Client: The target is a DUF86 domain-containing protein from Armatimonadota, or possibly one domain of it: MRPETAAALFDMSRAAERIAEVMYGVTLEGFRSQWIIQSAVERQFEILGEALVRVREFERPIYERIPDAAKIIGLRNIIIHGYDSVDPAILWAIVEDRLGELRALLEALLEEARKQGL

The starting nanobody is: QVQLQESGGGLVQPGGSLRLSCAASGSTSGILLMGWYRQVPGKERELVATISSRGDVYFADSARGRFTISRGNAKNTVYLQMNNLKPEDTAVYYCWSFQGFENFEKTWGQGTQVTVSS

This is the structural model for those sequences.
Amino acid sequence: MRPETAAALFDMSRAAERIAEVMYGVTLEGFRSQWIIQSAVERQFEILGEALVRVREFERPIYERIPDAAKIIGLRNIIIHGYDSVDPAILWAIVEDRLGELRALLEALLEEARKQGL
Amino acid sequence: QVQLQESGGGLVQPGGSLRLSCAASGSTSGILLMGWYRQVPGKERELVATISSRGDVYFADSARGRFTISRGNAKNTVYLQMNNLKPEDTAVYYCWSFQGFENFEKTWGQGTQVTVSS
């Protein structure tokens, strides 16, 4: 694994952890009513998607091991280019359904990097 | 691809009740959210209620306390129980769904008319 790939994976893991932290115990109704939490989650998805683009650029075989990678980049593009905010219910549902699996995969990839002295 | 079919609309007197149904067909595995919007002619669609695959719910203020939302046993059907109906509830009611990462757009039904009139 290249050092640049490991650095990008770390940035992704940090963004995913921040989403998990801010969303802890937050219900669908709570998320829809709190614009500050919504903005924080959107920003972390932007950071996550940007780092994922760097993984694809530096080391495509690692990128191909990340399920939903293209869809996460797609979400970043919608957030960046839209004048309308993403529906809060959609963001909430993605976090509740998919974030845990992504975090576990990133931890495994970062463990591989540590074993290589990175 | 998901297809949605609404039913249960009709004419009802003020104070009455209706139960709307929405049946999802096609590639329904992975539906994360379902719910209802409504539209009065000449106005934008407005949110009524949302339900997640785990049963988390959200109601717009206009619906809170009078409407309930539930999923059927097969989880491919959503119900909107509308009680104490008022003339201002007159609208076309649209079912919608969100299937996660396949795309970030809502899938819409064709709508069912609800008319509250004496």
């Amino acid at each position: 694994m290249r050092p640049e790939t490991a650095a990008a994976l770390f940035d992704m893991s940090r963004a995913a952890e921040r989403i998990a932290e801010v969303m802890y115990g937050v219900t669908l109704e709570g998320f829809r009513s709190q614009w500050i939490i919504q903005s924080a989650v959107e920003r972390q998805f932007e950071i996550l998607g940007e780092a994922l683009v760097r993984v694809r650029e530096f080391e495509r075989p690692i990128y191909e091991r990340i399920p939903d990678a293209a869809k996460i980049i797609g979400l970043r593009n919608i957030i960046i280019h839209g004048y309308d905010s993403v529906d809060p219910a959609i963001l909430w549902a993605i976090v509740e359904d998919r974030l845990g699996e992504l975090r576990a995969l990133l931890e495994a990839l970062l463990e591989e990097a540590r074993k290589q002295g990175l | 691809q998901v297809q949605l079919q609404e039913s249960g609309g009709g004419l009802v007197q003020p104070g009455g009740s209706l139960r709307l149904s929405c049946a999802a067909s096609g590639s329904t595995s992975g539906i994360l959210l379902m719910g209802w919007y409504r539209q009065v002619p000449g106005k934008e669609r407005e949110l009524v209620a949302t339900i997640s695959s785990r049963g988390d719910v959200y109601f717009a203020d206009s619906a809170r306390g009078r409407f309930t939302i539930s999923r059927g046993n097969a989880k491919n059907t959503v119900y909107l129980q509308m009680n104490n109906l008022k003339p201002e509830d007159t609208a076309v009611y649209y079912c919608w769904s969100f299937q996660g990462f396949e795309n970030f757009e809502k899938t819409w039904g064709q709508g069912t008319q609800v008319t509250v009139s004496s």

Consultant: Everything I say about binding comes from computed structures, not from measurements at the bench.

Client: Numbering each chain sequentially, with no antibody scheme, what does V57->T do in the binder's CDR2?

Consultant: It ranks worse. V57 only grazes the target's L28 and E29, and threonine keeps just the light touch on L28. It swaps a methyl for a hydroxyl at similar size, but such marginal contacts say little about the cause. The starting design remains the baseline.

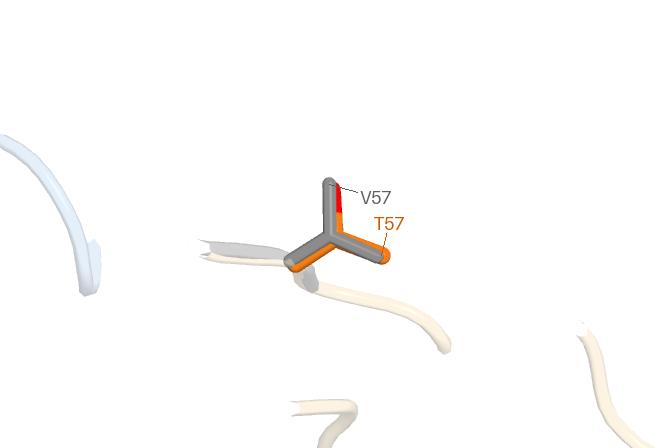
V57->T, with the old side chain gray and the new one orange; target residues, blue in these close-ups, are too distant to appear here. Throughout, dashed lines are the polar contacts of just the one model drawn; the text follows the consensus of the predictions, so the two can differ.

Client: What about S52->Y + Y58->E + F101->Y?

Consultant: That mutant comes out far behind in the prediction, with no reliable docking. In the baseline, CDR2's S52 rests on the target's W92, and Y58 lies across the target's L28, E29 and R32. CDR3's F101 sits against the target's D68, K71, I94 and R98. All these sites change at once, so I can't assign the blame.

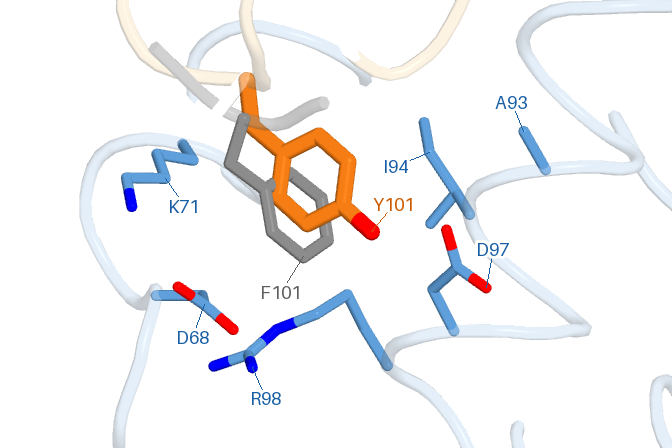
F101->Y with target residues including D68, K71, I94 and R98.

Client: How does L33->P + S52->L fare?

Consultant: It ranks far worse, and the model cannot place it with confidence. L33, in CDR1, covers a nonpolar patch formed by the target's A89, I90 and A93. Proline shortens that reach and constrains the backbone, while leucine at 52 may crowd the target's W92. Either could be responsible.

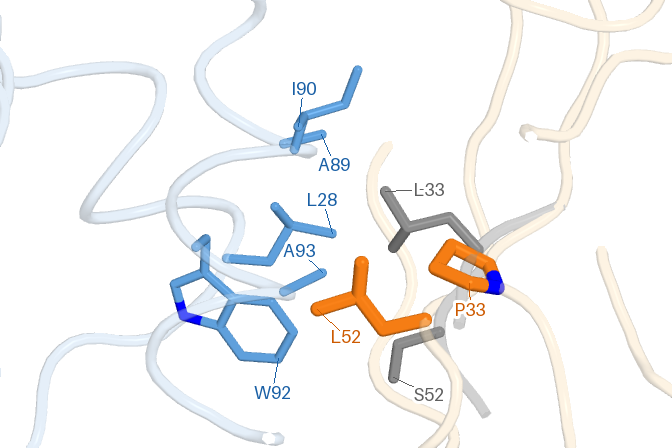
L33->P + S52->L, laid onto the baseline's pose, near target residues A89, I90, W92 and A93.

Client: And S52->L + E102->D?

Consultant: Far behind as well, without a dependable pose. E102, in CDR3, forms a salt bridge with the target's K71. Aspartate keeps the charge but is a carbon shorter and might not reach. Every mutant so far with a bigger residue at 52 loses its pose, which hints at little room beside the target's W92, though each carries other mutations.

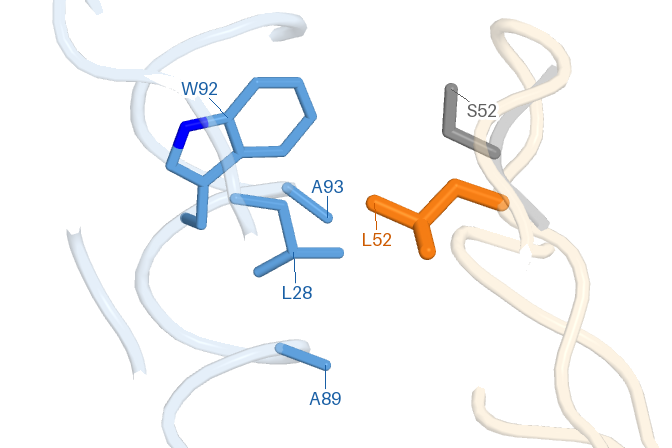
S52->L with target residues L28, A89, W92 and A93.

Client: What happens with L32->F + D56->N + F101->L?

Consultant: The prediction puts it far behind and finds no convincing complex. CDR1's L32 normally leans on the target's A93 and D97, and CDR2's D56 on the target's W92. The mutant adds bulk at 32, removes a charge at 56 and gives up the ring at 101. Their effects can't be separated.

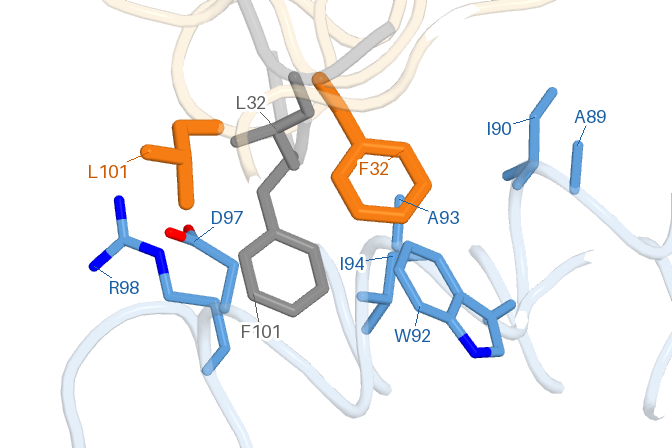
L32->F + F101->L, overlaid on the baseline's pose, near target residues including A93, I94, D97 and R98.

Client: Where does L33->G + Y58->K land?

Consultant: It ranks far worse, and its placement is uncertain. Glycine leaves no side chain to cover the target's A89, I90 and A93. Lysine at 58 would bring a positive charge near the target's R32, although the target's acidic E29 is close too. Lost packing and repulsion are both plausible.

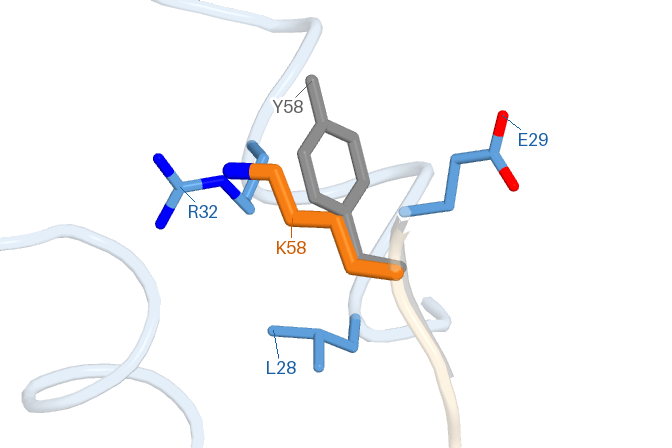
Y58->K, set on the baseline's pose, with target residues L28, E29 and R32.

Client: Suppose the mutations are D56->S + V57->T?

Consultant: The pair comes out far behind, with no trustworthy pose. V57->T alone keeps a pose, so the further damage points to position 56, by itself or in combination. Serine is shorter than the aspartate that meets the target's W92, and lacks its charge.

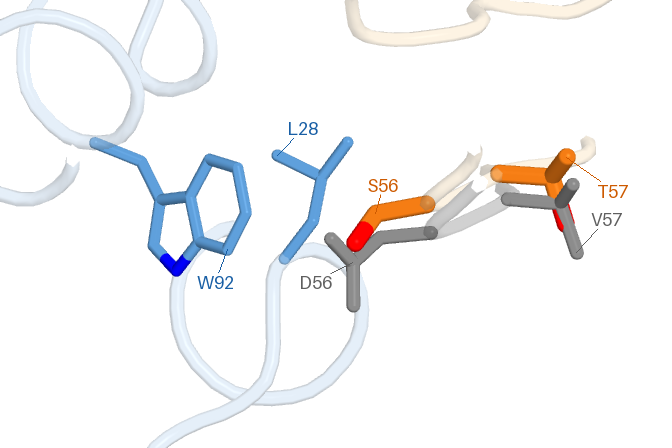
D56->S + V57->T with target residues L28 and W92.

Client: What does F98->P do alone?

Consultant: It ranks far worse, and no clear binding arrangement emerges. The binder's F98, in CDR3, presses its ring against the target's I90 and I94. Proline removes that broad hydrophobic face and also the backbone NH, so it probably harms the packing, the loop's shape or both.

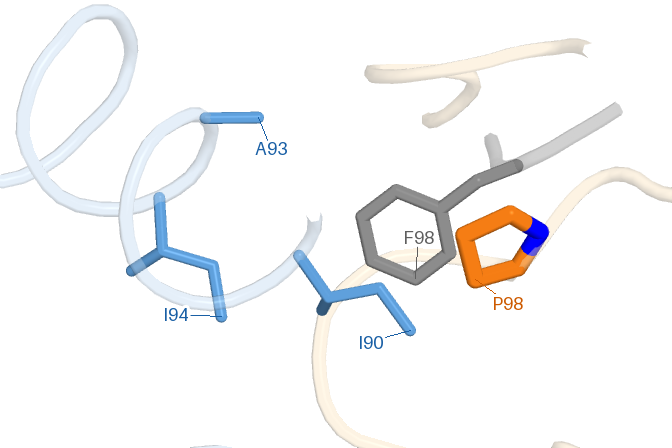
F98->P with target residues I90, A93 and I94.

Client: How about L33->N + D56->R + F101->L?

Consultant: This one falls far behind, again without a credible docking. Asparagine brings a polar amide to the patch around the target's I90, arginine reverses the charge beside the target's W92, and leucine offers the target's K71 and I94 less surface than phenylalanine. Any of these might contribute.

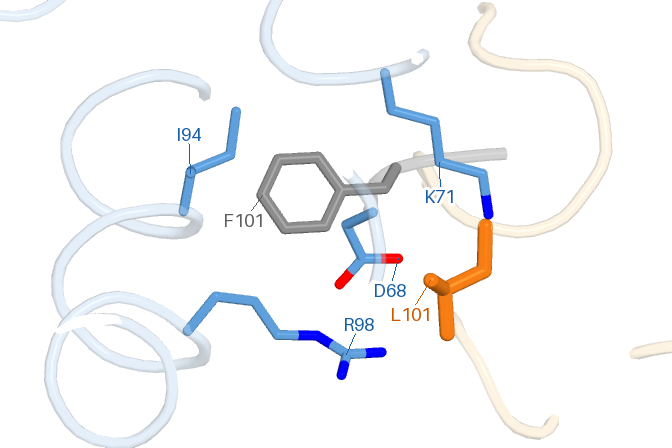
F101->L, superposed on the baseline's pose, with target residues D68, K71, I94 and R98.

Client: And L32->E + Y58->D + F101->I?

Consultant: It ranks far worse, with the pose unresolved. Glutamate at 32 would sit by the target's D97, where like charges could repel, and positions 58 and 101 both lose their rings. I can't tell which matters, and the starting design is still the baseline.

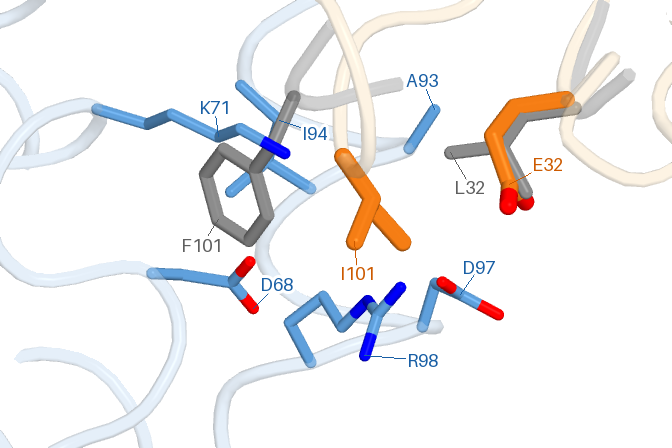
L32->E + F101->I, placed on the baseline's pose, near target residues including K71, A93, I94 and D97.

Client: What is the result for F101->W?

Consultant: It comes out ahead in the prediction. Tryptophan keeps phenylalanine's contacts with the target's D68, K71, I94 and R98, and extends to I72 and L75. The larger ring seems to fill this site better, meeting hydrophobic side chains as well as the carbon stems of lysine and arginine. This mutant becomes the baseline.

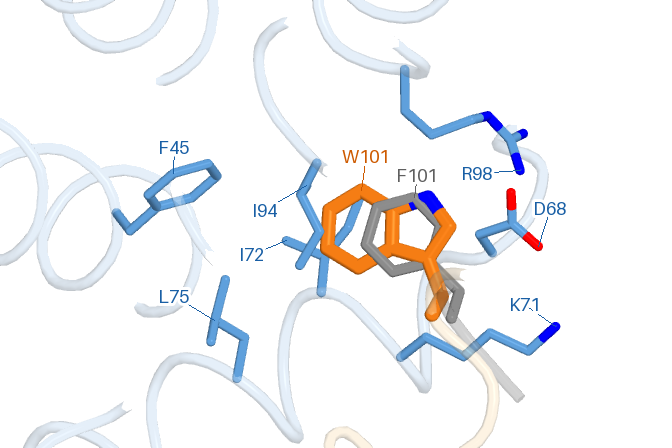
F101->W with target residues including D68, K71, I72, L75, I94 and R98.

Client: On that baseline, what about S52->K + R54->K + D56->N?

Consultant: It ranks far worse, and the model settles on no firm pose. CDR2's R54 forms a salt bridge with the target's E96, and lysine keeps the charge but changes the reach and hydrogen-bonding geometry. Both 52 and 56 border the target's W92, so the mutant disturbs one small area in several ways, none of them isolated.

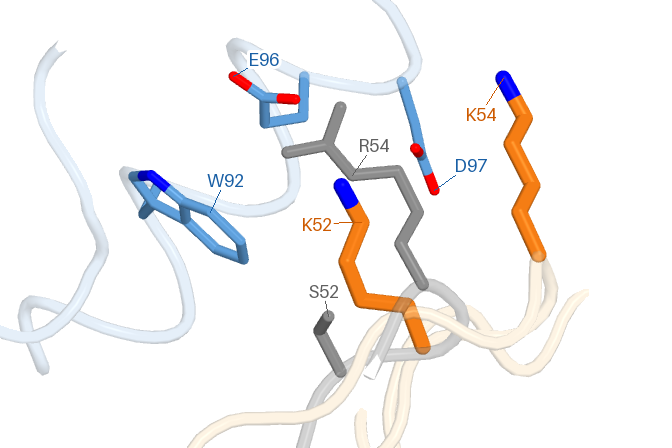
S52->K + R54->K with target residues W92, E96 and D97.

Client: And D56->S by itself?

Consultant: It comes out far behind, though it keeps a pose. Serine still touches the target's W92, but the binder's R54 loses its salt bridge to the target's E96 and merely rests against it. I infer that D56 helps hold R54 in position, which would fit the poor showing of every mutant that replaces D56. A residue can matter through its neighbor.

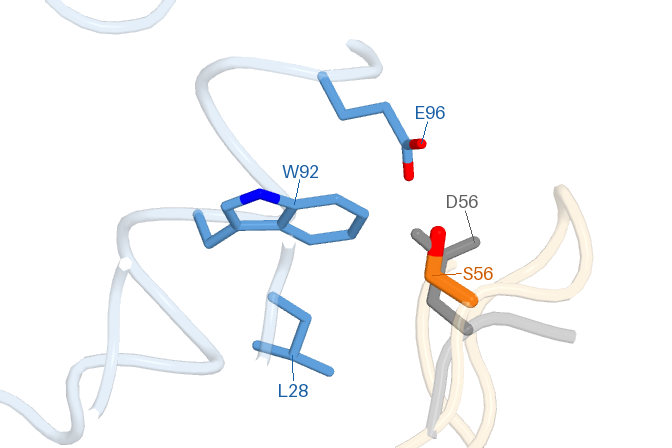
D56->S with target residues L28, W92 and E96.

Client: What does Y58->E + G100->L give?

Consultant: That mutant ranks far better and becomes the baseline. Glutamate retains tyrosine's contacts with the target's L28, E29 and R32, and adds a salt bridge to R32. In CDR3, leucine reaches the target's R98, where glycine has no lasting contact. The binder's F59 also gains a backbone hydrogen bond to the target's E29, while W101 slips off the target's I72.

Charge pairing and extra packing could both help, so neither mutation gets sole credit. Y58->E also appears in the earlier mutant with S52->Y + F101->Y, which shows how much a mutation's company matters.

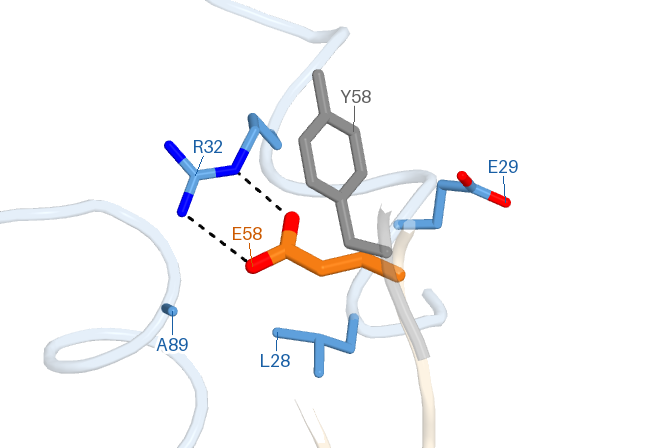
Y58->E with target residues L28, E29, R32 and A89.

Client: How does S53->R + F98->Y + E105->G compare?

Consultant: It ranks about level, so the baseline stays. S53 in CDR2 and E105 in CDR3 have no persistent contact with the target. Arginine at 53 now makes a salt bridge to the target's D97, and glycine at 105 brushes the target's I90. Tyrosine at 98 meets the target's I90 and I94 as phenylalanine does. A new salt bridge evidently doesn't guarantee a better design.

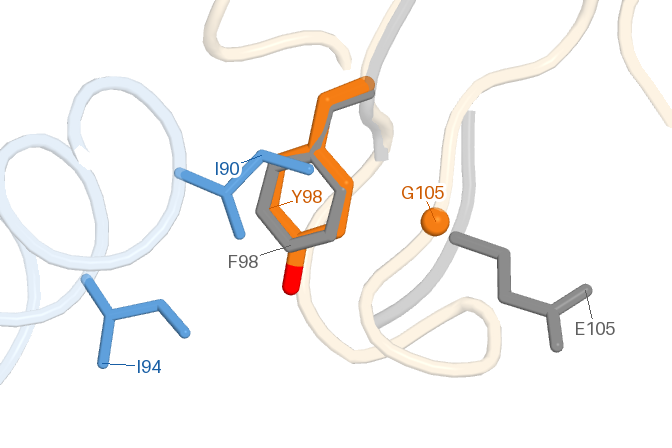
F98->Y + E105->G with target residues I90 and I94.

Client: What about E105->G alone?

Consultant: The prediction places it far behind, with no reliable pose. E105 has no regular partner on the target, so the contacts don't explain this. Glycine may loosen CDR3, but if so, the accompanying mutations in the previous mutant must compensate.

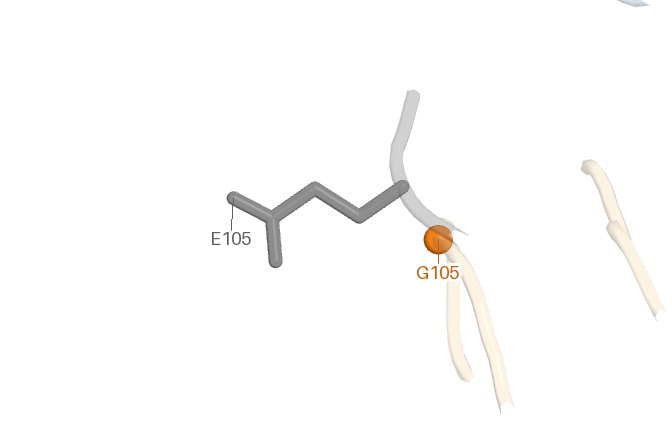
E105->G, laid onto the baseline's pose, with no target residue near enough to draw.

Client: And F98->Y + Q99->R + E105->G?

Consultant: It ranks better and becomes the baseline. Y98 stays on the target's I90 and I94, G105 skims I90, and the binder's W101 regains the target's I72. Neither glutamine nor arginine at 99 holds a contact with the target, so the gain may come indirectly, through the shape of CDR3. Both mutants that tolerate G105 carry Y98 and a new arginine, so the credit belongs to the combination.

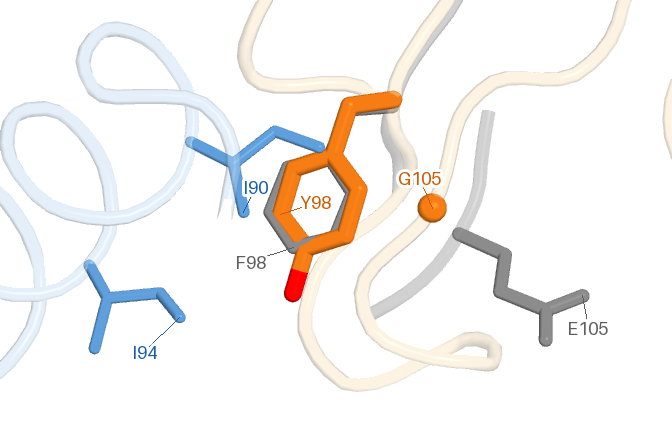
F98->Y + E105->G with target residues I90 and I94.

Client: Which design is best overall?

Consultant: This last one, which ranks far better than the start and has a confidently predicted interface. It carries Y58->E + F98->Y + Q99->R + G100->L + F101->W + E105->G.

Its sequence is: QVQLQESGGGLVQPGGSLRLSCAASGSTSGILLMGWYRQVPGKERELVATISSRGDVEFADSARGRFTISRGNAKNTVYLQMNNLKPEDTAVYYCWSYRLWENFGKTWGQGTQVTVSS

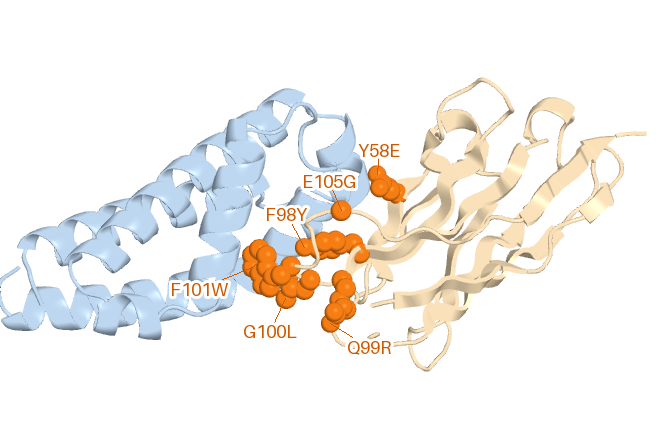
The whole final complex, with the target pale blue, the binder pale orange and the side chains that differ from the start as orange spheres.

Client: So what does this target want from a binder?

Consultant: The predictions favor hydrophobic cover for its helices. In CDR3, that means phenylalanine or tyrosine at 98 against the target's I90 and I94, and tryptophan at 101 among the target's K71, I72, I94 and R98, with a hydrogen bond to its D68. The binder's L100 adds contact with the target's R98, and the unvaried F104 covers the target's G74, L75, I78 and I94. In CDR1, L32 and L33 lie over the area around the target's A93.

Around that core, they favor complementary charges. The binder's R54 pairs with the target's E96, apparently supported by D56 in CDR2. The binder's E58 pairs with the target's R32, and its R64 with the target's E29. The binder's K106 and Y37 both engage the target's D87, by a salt bridge and a hydrogen bond respectively.

They disfavor proline at 98, serine at 56, threonine at 57 and glycine at 105 on its own. Larger residues at 52, replacements for L32 or L33 and smaller residues at 101 also look risky, though that evidence comes only from combined mutations.